User: What chemical problem does this site on a peroxiredoxin family protein pose for a nanobody?

Advisor: Small, nonpolar helix side chains lie beside charged ones, so a binder must cover the former while leaving the latter a partner or access to water. All structures and changes in binding here are computed, not measured.

User: These are the sequences, numbered sequentially along each chain rather than by an antibody scheme.

Target: MEKKKKRMAIIASKGTLDMAYPPLILASTAAAMDAEVAIFFTLYGVDIVNKKKNHSLKVAPIANPAMPSPVPFPNILGVLPGMTSLATMMMNGMVKKINWPSIPELLNLCTEAGVRMIACTPTLEMTGVSKDDLVEGVEVAGAAEFLDFAFDADISLFV

Starting nanobody: QVQLQESGGGLVQTGGSLRLSCKASGRTFSKLFMAWSRQAPGKQREFVASILSNGRYTYYSGSVKGRFTVSRDNAKETVYLQMNDLKPEDSAVYYCAAKDVTKPSSYFKKYQYWGRGTQVTVSS

Predicted starting complex, target first:
Amino acid sequence: MEKKKKRMAIIASKGTLDMAYPPLILASTAAAMDAEVAIFFTLYGVDIVNKKKNHSLKVAPIANPAMPSPVPFPNILGVLPGMTSLATMMMNGMVKKINWPSIPELLNLCTEAGVRMIACTPTLEMTGVSKDDLVEGVEVAGAAEFLDFAFDADISLFV
Amino acid sequence: QVQLQESGGGLVQTGGSLRLSCKASGRTFSKLFMAWSRQAPGKQREFVASILSNGRYTYYSGSVKGRFTVSRDNAKETVYLQMNDLKPEDSAVYYCAAKDVTKPSSYFKKYQYWGRGTQVTVSS
């Protein structure tokens, strides 16, 4: 007789490179540890599962003034042209230094571990993203389908 | 399809070590996500460890982390569970399980193939 599996429900609402990592790392790890996991990608979080965007997610330089930098600089300089690319390059360098997988690799880990990935139907309608733009295995559904899973979750996270 | 056969169980004293093996017969070993579970008498089967099909990442339950190591040898089509610092609460039937990562999966029904299990008994 199998032990009742723990259940984790995650809402991923942000599509920046730095915010894409927590939901994918936690979901893939929990699922590989035999937990039942679902991620609901809504609003900007749909970019994480969009094949056209998820390999080039960006960091907003103003949103994280504590980001390590070889030279201190005022946060307002983050509005200058090229600063988003610079901040993204720095983040990618840090990710590579600690040997973290890329976002597409983490999505493959989630799929292999059996994570249920749901893209929010209203978000797709609002943005014009089609199901064919999504990573394979991502289902399209609304809040009710996610909540049916989430009402019995042992862990619920909004990221 | 895939058949899994565990071996290496037995009787060992507290603090001792055992290495379990799970031989997979079939043509798709490099495509198998592999896991170990265990079931003590009168208890529910519980997760022990898992390893990705490419061997790149491993995962452990909190009760065995730091003491057990899962590994795979694709040339021998075998997954191993090295169990160190064994405790009486580790006594159980240990099962090998596999999921073919190339097949469509049902969420939460992860494993398509199960071994018959091997008994591990840790004496005080």

Each variant is compared with the template, the best design so far. Swapped residues are the binder's; their partners are the target's. What do Ser50Trp and Tyr107Lys do?

Advisor: Ser50 in CDR2 hydrogen-bonds to Ala32's backbone. Tyr107 in CDR3 rests on Arg116 and hydrogen-bonds to Gly137 and Glu139. The variant ranks far lower, with no reliable pose. Tryptophan may not fit, or lysine may repel Arg116.

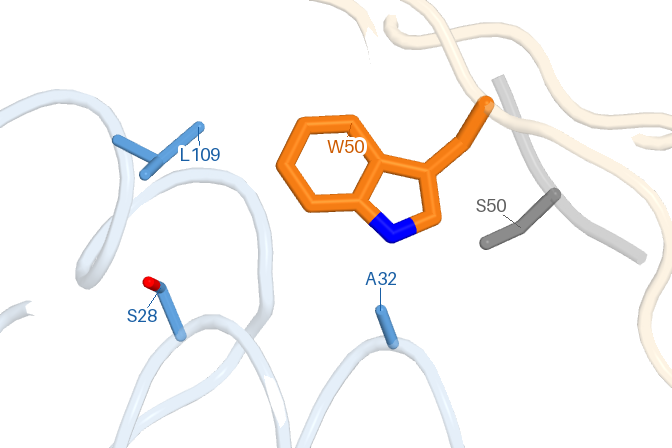
Ser50Trp near Ser28, Ala32 and Leu109, with the old side chain gray, the new one orange and target residues blue. Throughout, dashed lines are the polar contacts of just the one model drawn; a bond that most other predictions lack is treated as absent in the text.

User: What about Phe33Leu with Arg56Glu?

Advisor: Phe33 in CDR1 covers Ala32 and Glu112, while Arg56 in CDR2 forms a salt bridge with Glu105. Predicted binding is much weaker, and the pose uncertain. Lost ring packing or repulsion from Glu105 could be responsible.

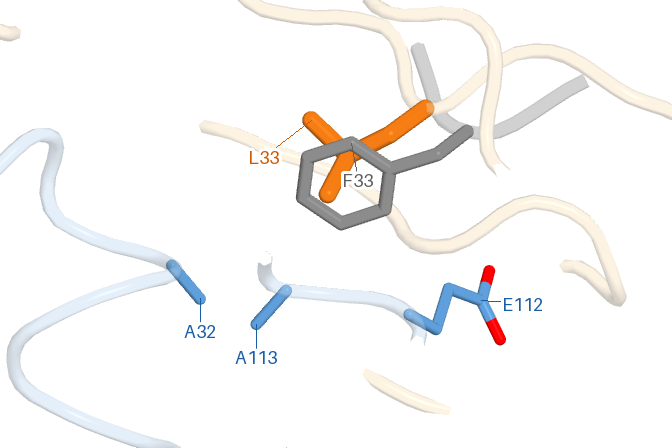
Phe33Leu near Ala32, Glu112 and Ala113.

User: And Ser106Gly with Phe108Tyr, in CDR3?

Advisor: Ser106 has no lasting partner. Phe108 lies against Glu36, Val37, Arg116 and Phe149, its backbone hydrogen-bonding to Lys5. The variant ranks higher and becomes the template. Gly106 stays unengaged and Tyr108 only grazes Arg7 and Glu36, so contacts don't explain the gain.

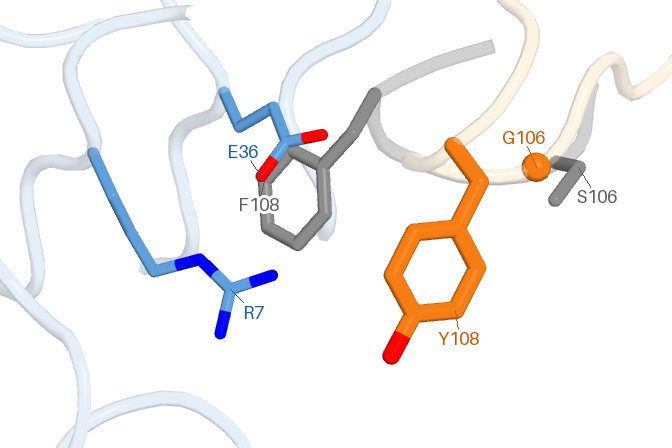
Phe108Tyr and Ser106Gly near Arg7 and Glu36, with the old binder laid onto the new pose.

User: How do Tyr59Asp and Tyr107Gly fare?

Advisor: Tyr59 in CDR2 sits on Thr29 and Ala32; Tyr107 now meets Arg7, Arg116 and Phe149. The pair is predicted to destabilize the complex greatly. No clear pose emerges, plausibly because both patches lose their tyrosine cover.

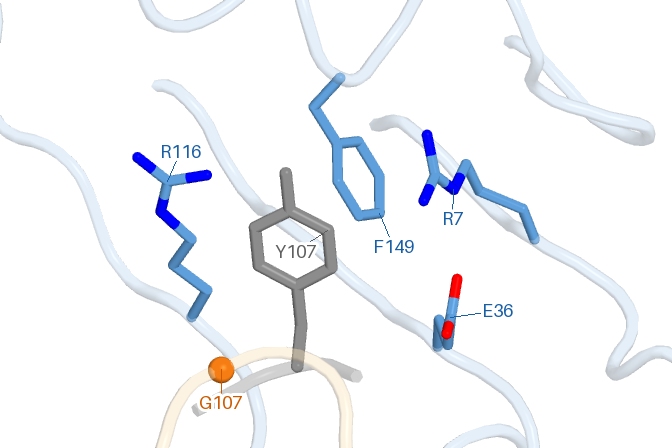
Tyr107Gly near Arg7, Glu36, Arg116 and Phe149, laid onto the template's pose.

User: Lys110Ile with Tyr111Ala, in CDR3?

Advisor: Lys110 hydrogen-bonds to the backbones of Ala31 and Ala113, and Tyr111 brushes Asp34. The variant ranks about level, so the template stays. Ile110 leans on Asp34, while Ala111 has no steady partner. New hydrogen bonds, from binder Tyr107 to Glu139 and binder Tyr108 to Lys5, may compensate.

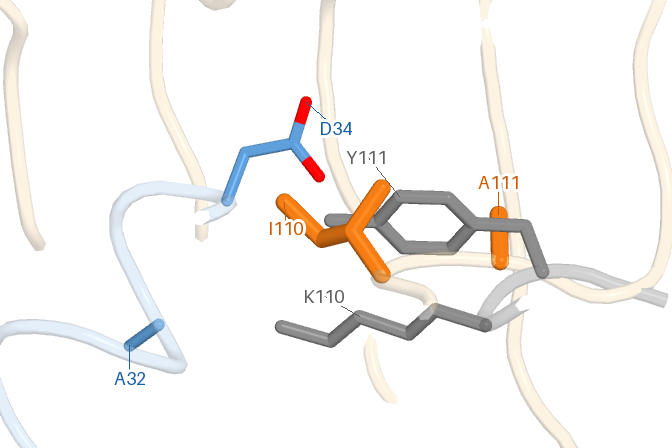
Lys110Ile and Tyr111Ala near Ala32 and Asp34, with the old binder laid onto the new pose.

User: What happens with Arg56Tyr and Tyr107Trp?

Advisor: Arg56 now just reaches Glu105, and Tyr107 lies against Arg7, Arg116 and Phe149. The predicted effect is negative. Tyr56 finds no partner, while Trp107 keeps the old neighbors and adds Glu36. Losing a positive charge near Glu105 may outweigh that, or tryptophan may fit less well.

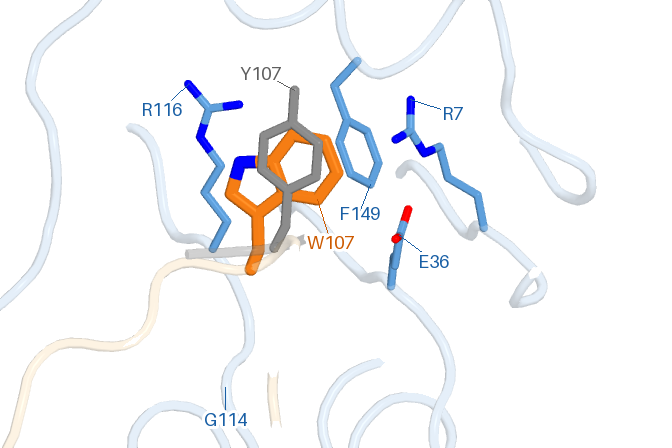
Tyr107Trp near Arg7, Glu36, Arg116 and Phe149.

User: Tyr59Asn with Tyr111Phe?

Advisor: Tyr59 covers Thr29 and Ala32; Tyr111 skims Asp34. This variant ranks far lower and has no dependable pose. Since position 111 tolerated alanine in another pair, losing Tyr59 is the likelier cause.

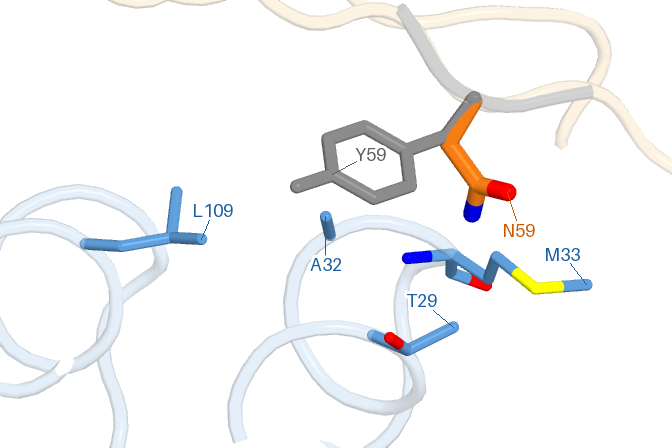
Tyr59Asn near Thr29, Ala32 and Met33, laid onto the template's pose.

User: And Tyr59Asp with Lys99Arg?

Advisor: Tyr59 rests on Thr29 and Ala32, and Lys99 in CDR3 lightly touches Thr111, Glu112 and Gly114. The swaps are predicted to weaken binding sharply, leaving the pose unresolved. Aspartate probably covers that patch poorly; arginine's share is unknown.

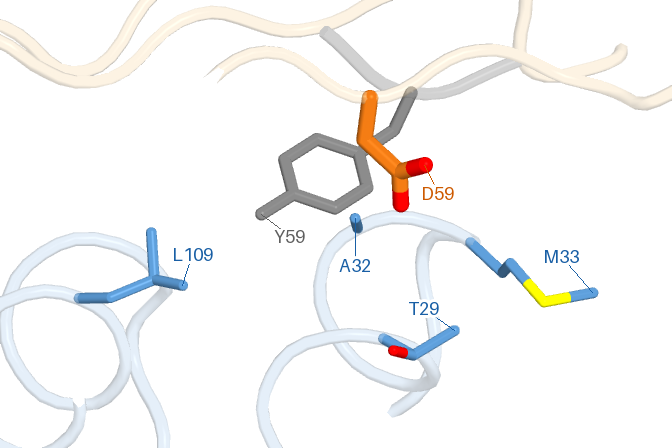
Tyr59Asp near Thr29, Ala32 and Met33.

User: What of Val101Ser with Tyr111Asp?

Advisor: Val101 in CDR3 lies against Glu112, and Tyr111 grazes Asp34. Predicted binding is essentially unchanged, and the template stays. Ser101 still meets Glu112, while Asp111 has no lasting contact. The pose shifts, trading framework hydrogen bonds to target Met1 and Lys3 for CDR3 bonds to target Thr111 and Ala113, perhaps an even exchange.

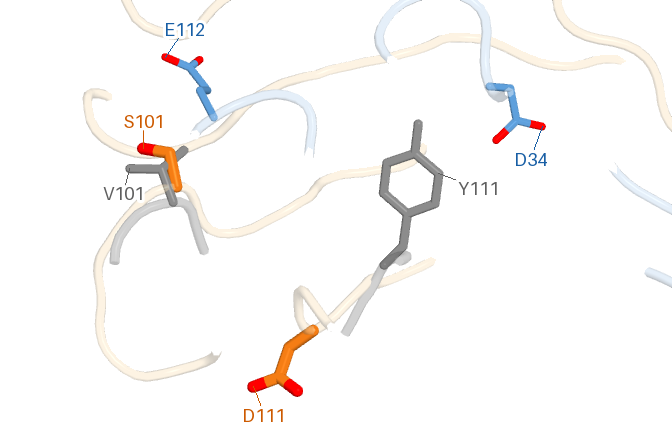
Val101Ser and Tyr111Asp near Asp34 and Glu112.

User: Ser53Tyr with Arg56Leu?

Advisor: Ser53 in CDR2 hydrogen-bonds to Glu112 through both backbone and side chain; Arg56 brushes Glu105. The predicted effect is strongly negative, with no trustworthy pose. Tyrosine is probably too long to reproduce serine's bonds, and leucine offers Glu105 no charge.

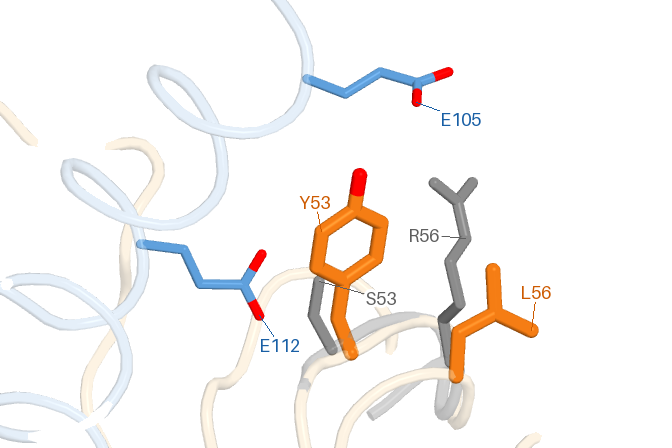
Ser53Tyr and Arg56Leu near Glu105 and Glu112, laid onto the template's pose.

User: How about Tyr59Lys with Tyr111Ser?

Advisor: The tyrosines respectively cover Thr29 and Ala32, and skim Asp34. The variant ranks far lower. Its pose is uncertain; a flexible, charged lysine probably substitutes poorly for tyrosine on this uncharged patch.

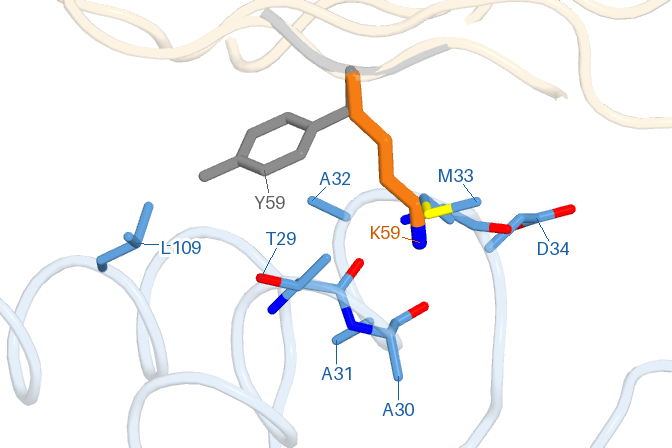
Tyr59Lys near Thr29, Ala32 and Met33, laid onto the template's pose.

User: And Tyr59Phe with Tyr111Ser?

Advisor: The same contacts are at stake, and predicted binding is much weaker. Phe59 keeps Thr29 and Ala32 and adds Leu109, but the pose shifts, and binder Gln44 and Arg45 lose contacts with the target's N-terminus. Tyr59's hydroxyl may matter, though Ser111 could contribute.

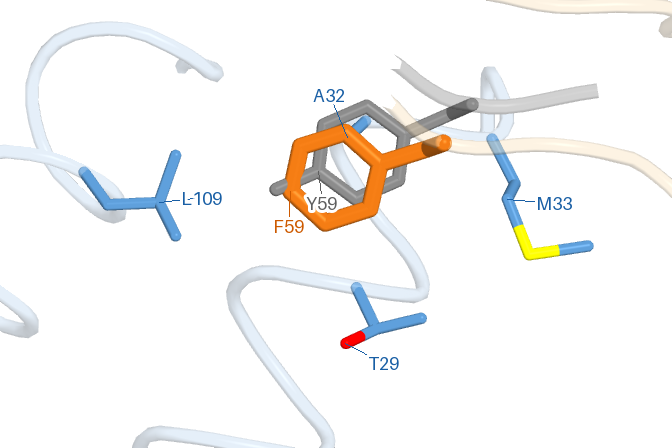
Tyr59Phe near Thr29, Ala32, Met33 and Leu109.

User: What do Tyr108Asn and Lys109Arg do in CDR3?

Advisor: Tyr108 grazes Arg7 and Glu36; Lys109 has no steady partner. The pair is predicted to stabilize the complex and becomes the template. Asn108 lightly touches target Thr111 through Gly114. Arg109 forms a salt bridge with Glu139, hydrogen-bonds to Lys5 through its backbone and lies against Arg116 despite their like charges. These contacts may help, but neither swap is isolated.

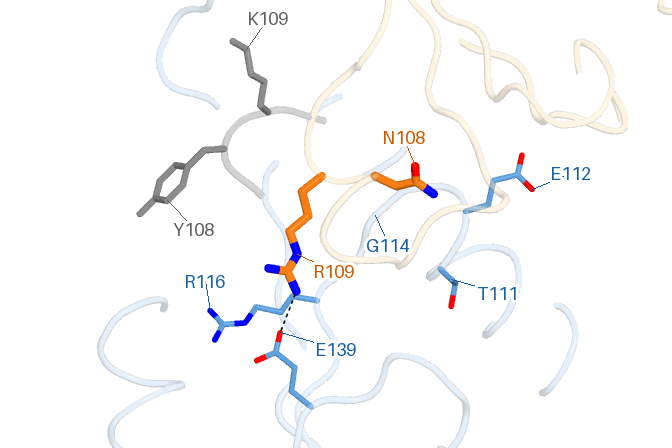
Lys109Arg and Tyr108Asn near Thr111, Glu112, Arg116 and Glu139, with the old binder laid onto the new pose.

User: Tyr59Lys with Arg109Tyr?

Advisor: Tyr59 sits on Thr29 and Ala32; Arg109 engages Lys5, Arg116 and Glu139. The variant ranks far lower, without a credible pose. Losing Tyr59 could suffice, so this says little about Tyr109.

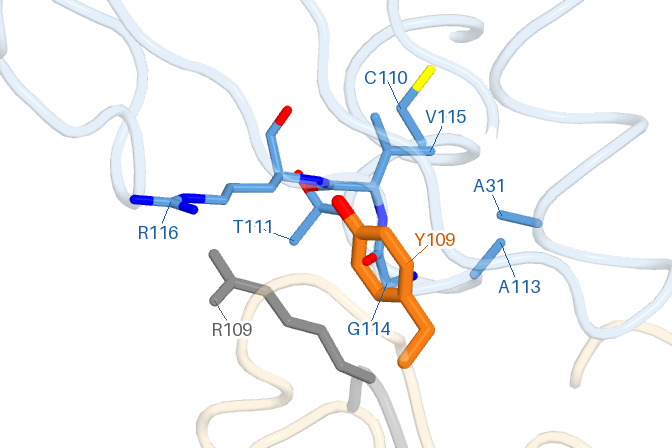
Arg109Tyr near Ala113, Gly114 and Arg116, laid onto the template's pose.

User: Phe33Tyr with Val101Ala?

Advisor: Both old residues touch Glu112, and Phe33 also covers Ala32. The predicted effect is strongly negative, and no pose is convincing. Because position 101 tolerated serine in another pair, the likelier problem is a hydroxyl crowding Phe33's pocket.

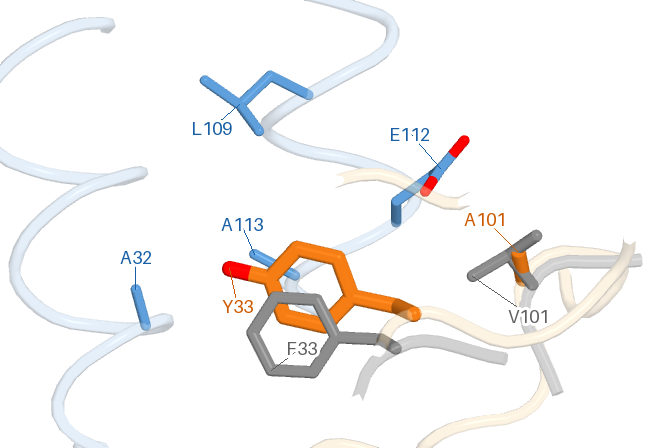
Phe33Tyr and Val101Ala near Ala32, Glu112 and Ala113.

User: And Leu52Phe with Arg109Glu?

Advisor: Leu52 in CDR2 touches target Leu109 and Glu112; Arg109 meets Lys5, Arg116 and Glu139. The swaps are predicted to strengthen binding and are kept. Phe52 additionally reaches Ala32 and Ala113. Glu109 has no steady partner, while binder Arg45 gains a salt bridge with Glu2. Fuller helix coverage may help, as may removing a positive charge near Arg116.

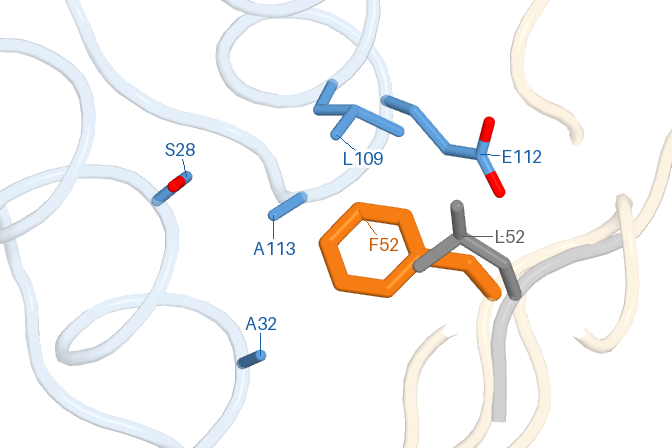
Leu52Phe near Ala32, Leu109, Glu112 and Ala113.

User: Which design is best overall?

Advisor: That last variant, which carries Leu52Phe, Ser106Gly, Phe108Asn and Lys109Glu relative to the start. It ranks far higher than the starting nanobody, with a confidently predicted interface.

Final nanobody: QVQLQESGGGLVQTGGSLRLSCKASGRTFSKLFMAWSRQAPGKQREFVASIFSNGRYTYYSGSVKGRFTVSRDNAKETVYLQMNDLKPEDSAVYYCAAKDVTKPSGYNEKYQYWGRGTQVTVSS

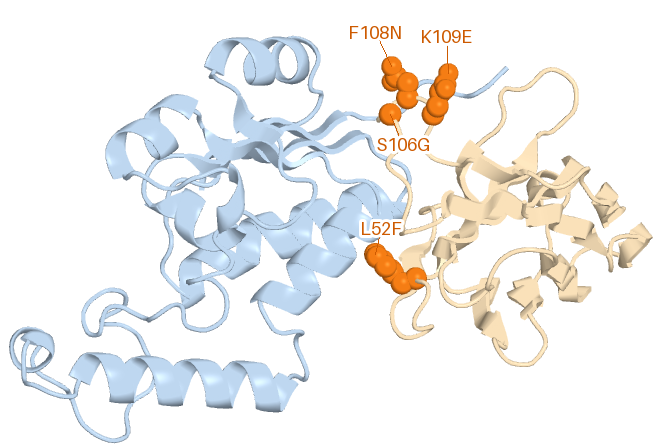
The final complex, with the target pale blue, the binder pale orange and side chains that differ from the start as orange spheres.

User: So what does this target want?

Advisor: The predictions favor aromatic cover over the target's helices: binder Phe33 and Phe52 around Ala32, Glu112 and Ala113, and binder Tyr59 on Thr29, Ala32 and Met33. They favor small hydrogen-bonding residues nearby, Ser50 for Ala32's backbone and Ser53 for Glu112. Binder Tyr107 covers Glu36 and Phe149, while framework Gln44 and Arg45 hold the target's N-terminus.

Binder positions 101, 110 and 111 appear more permissive, and a salt bridge from position 109 is dispensable. Although paired swaps leave individual blame uncertain, the predictions argue against bulk at 50 or 53, against replacing Phe33, Arg56 or Tyr107, and most consistently against replacing Tyr59, even with phenylalanine.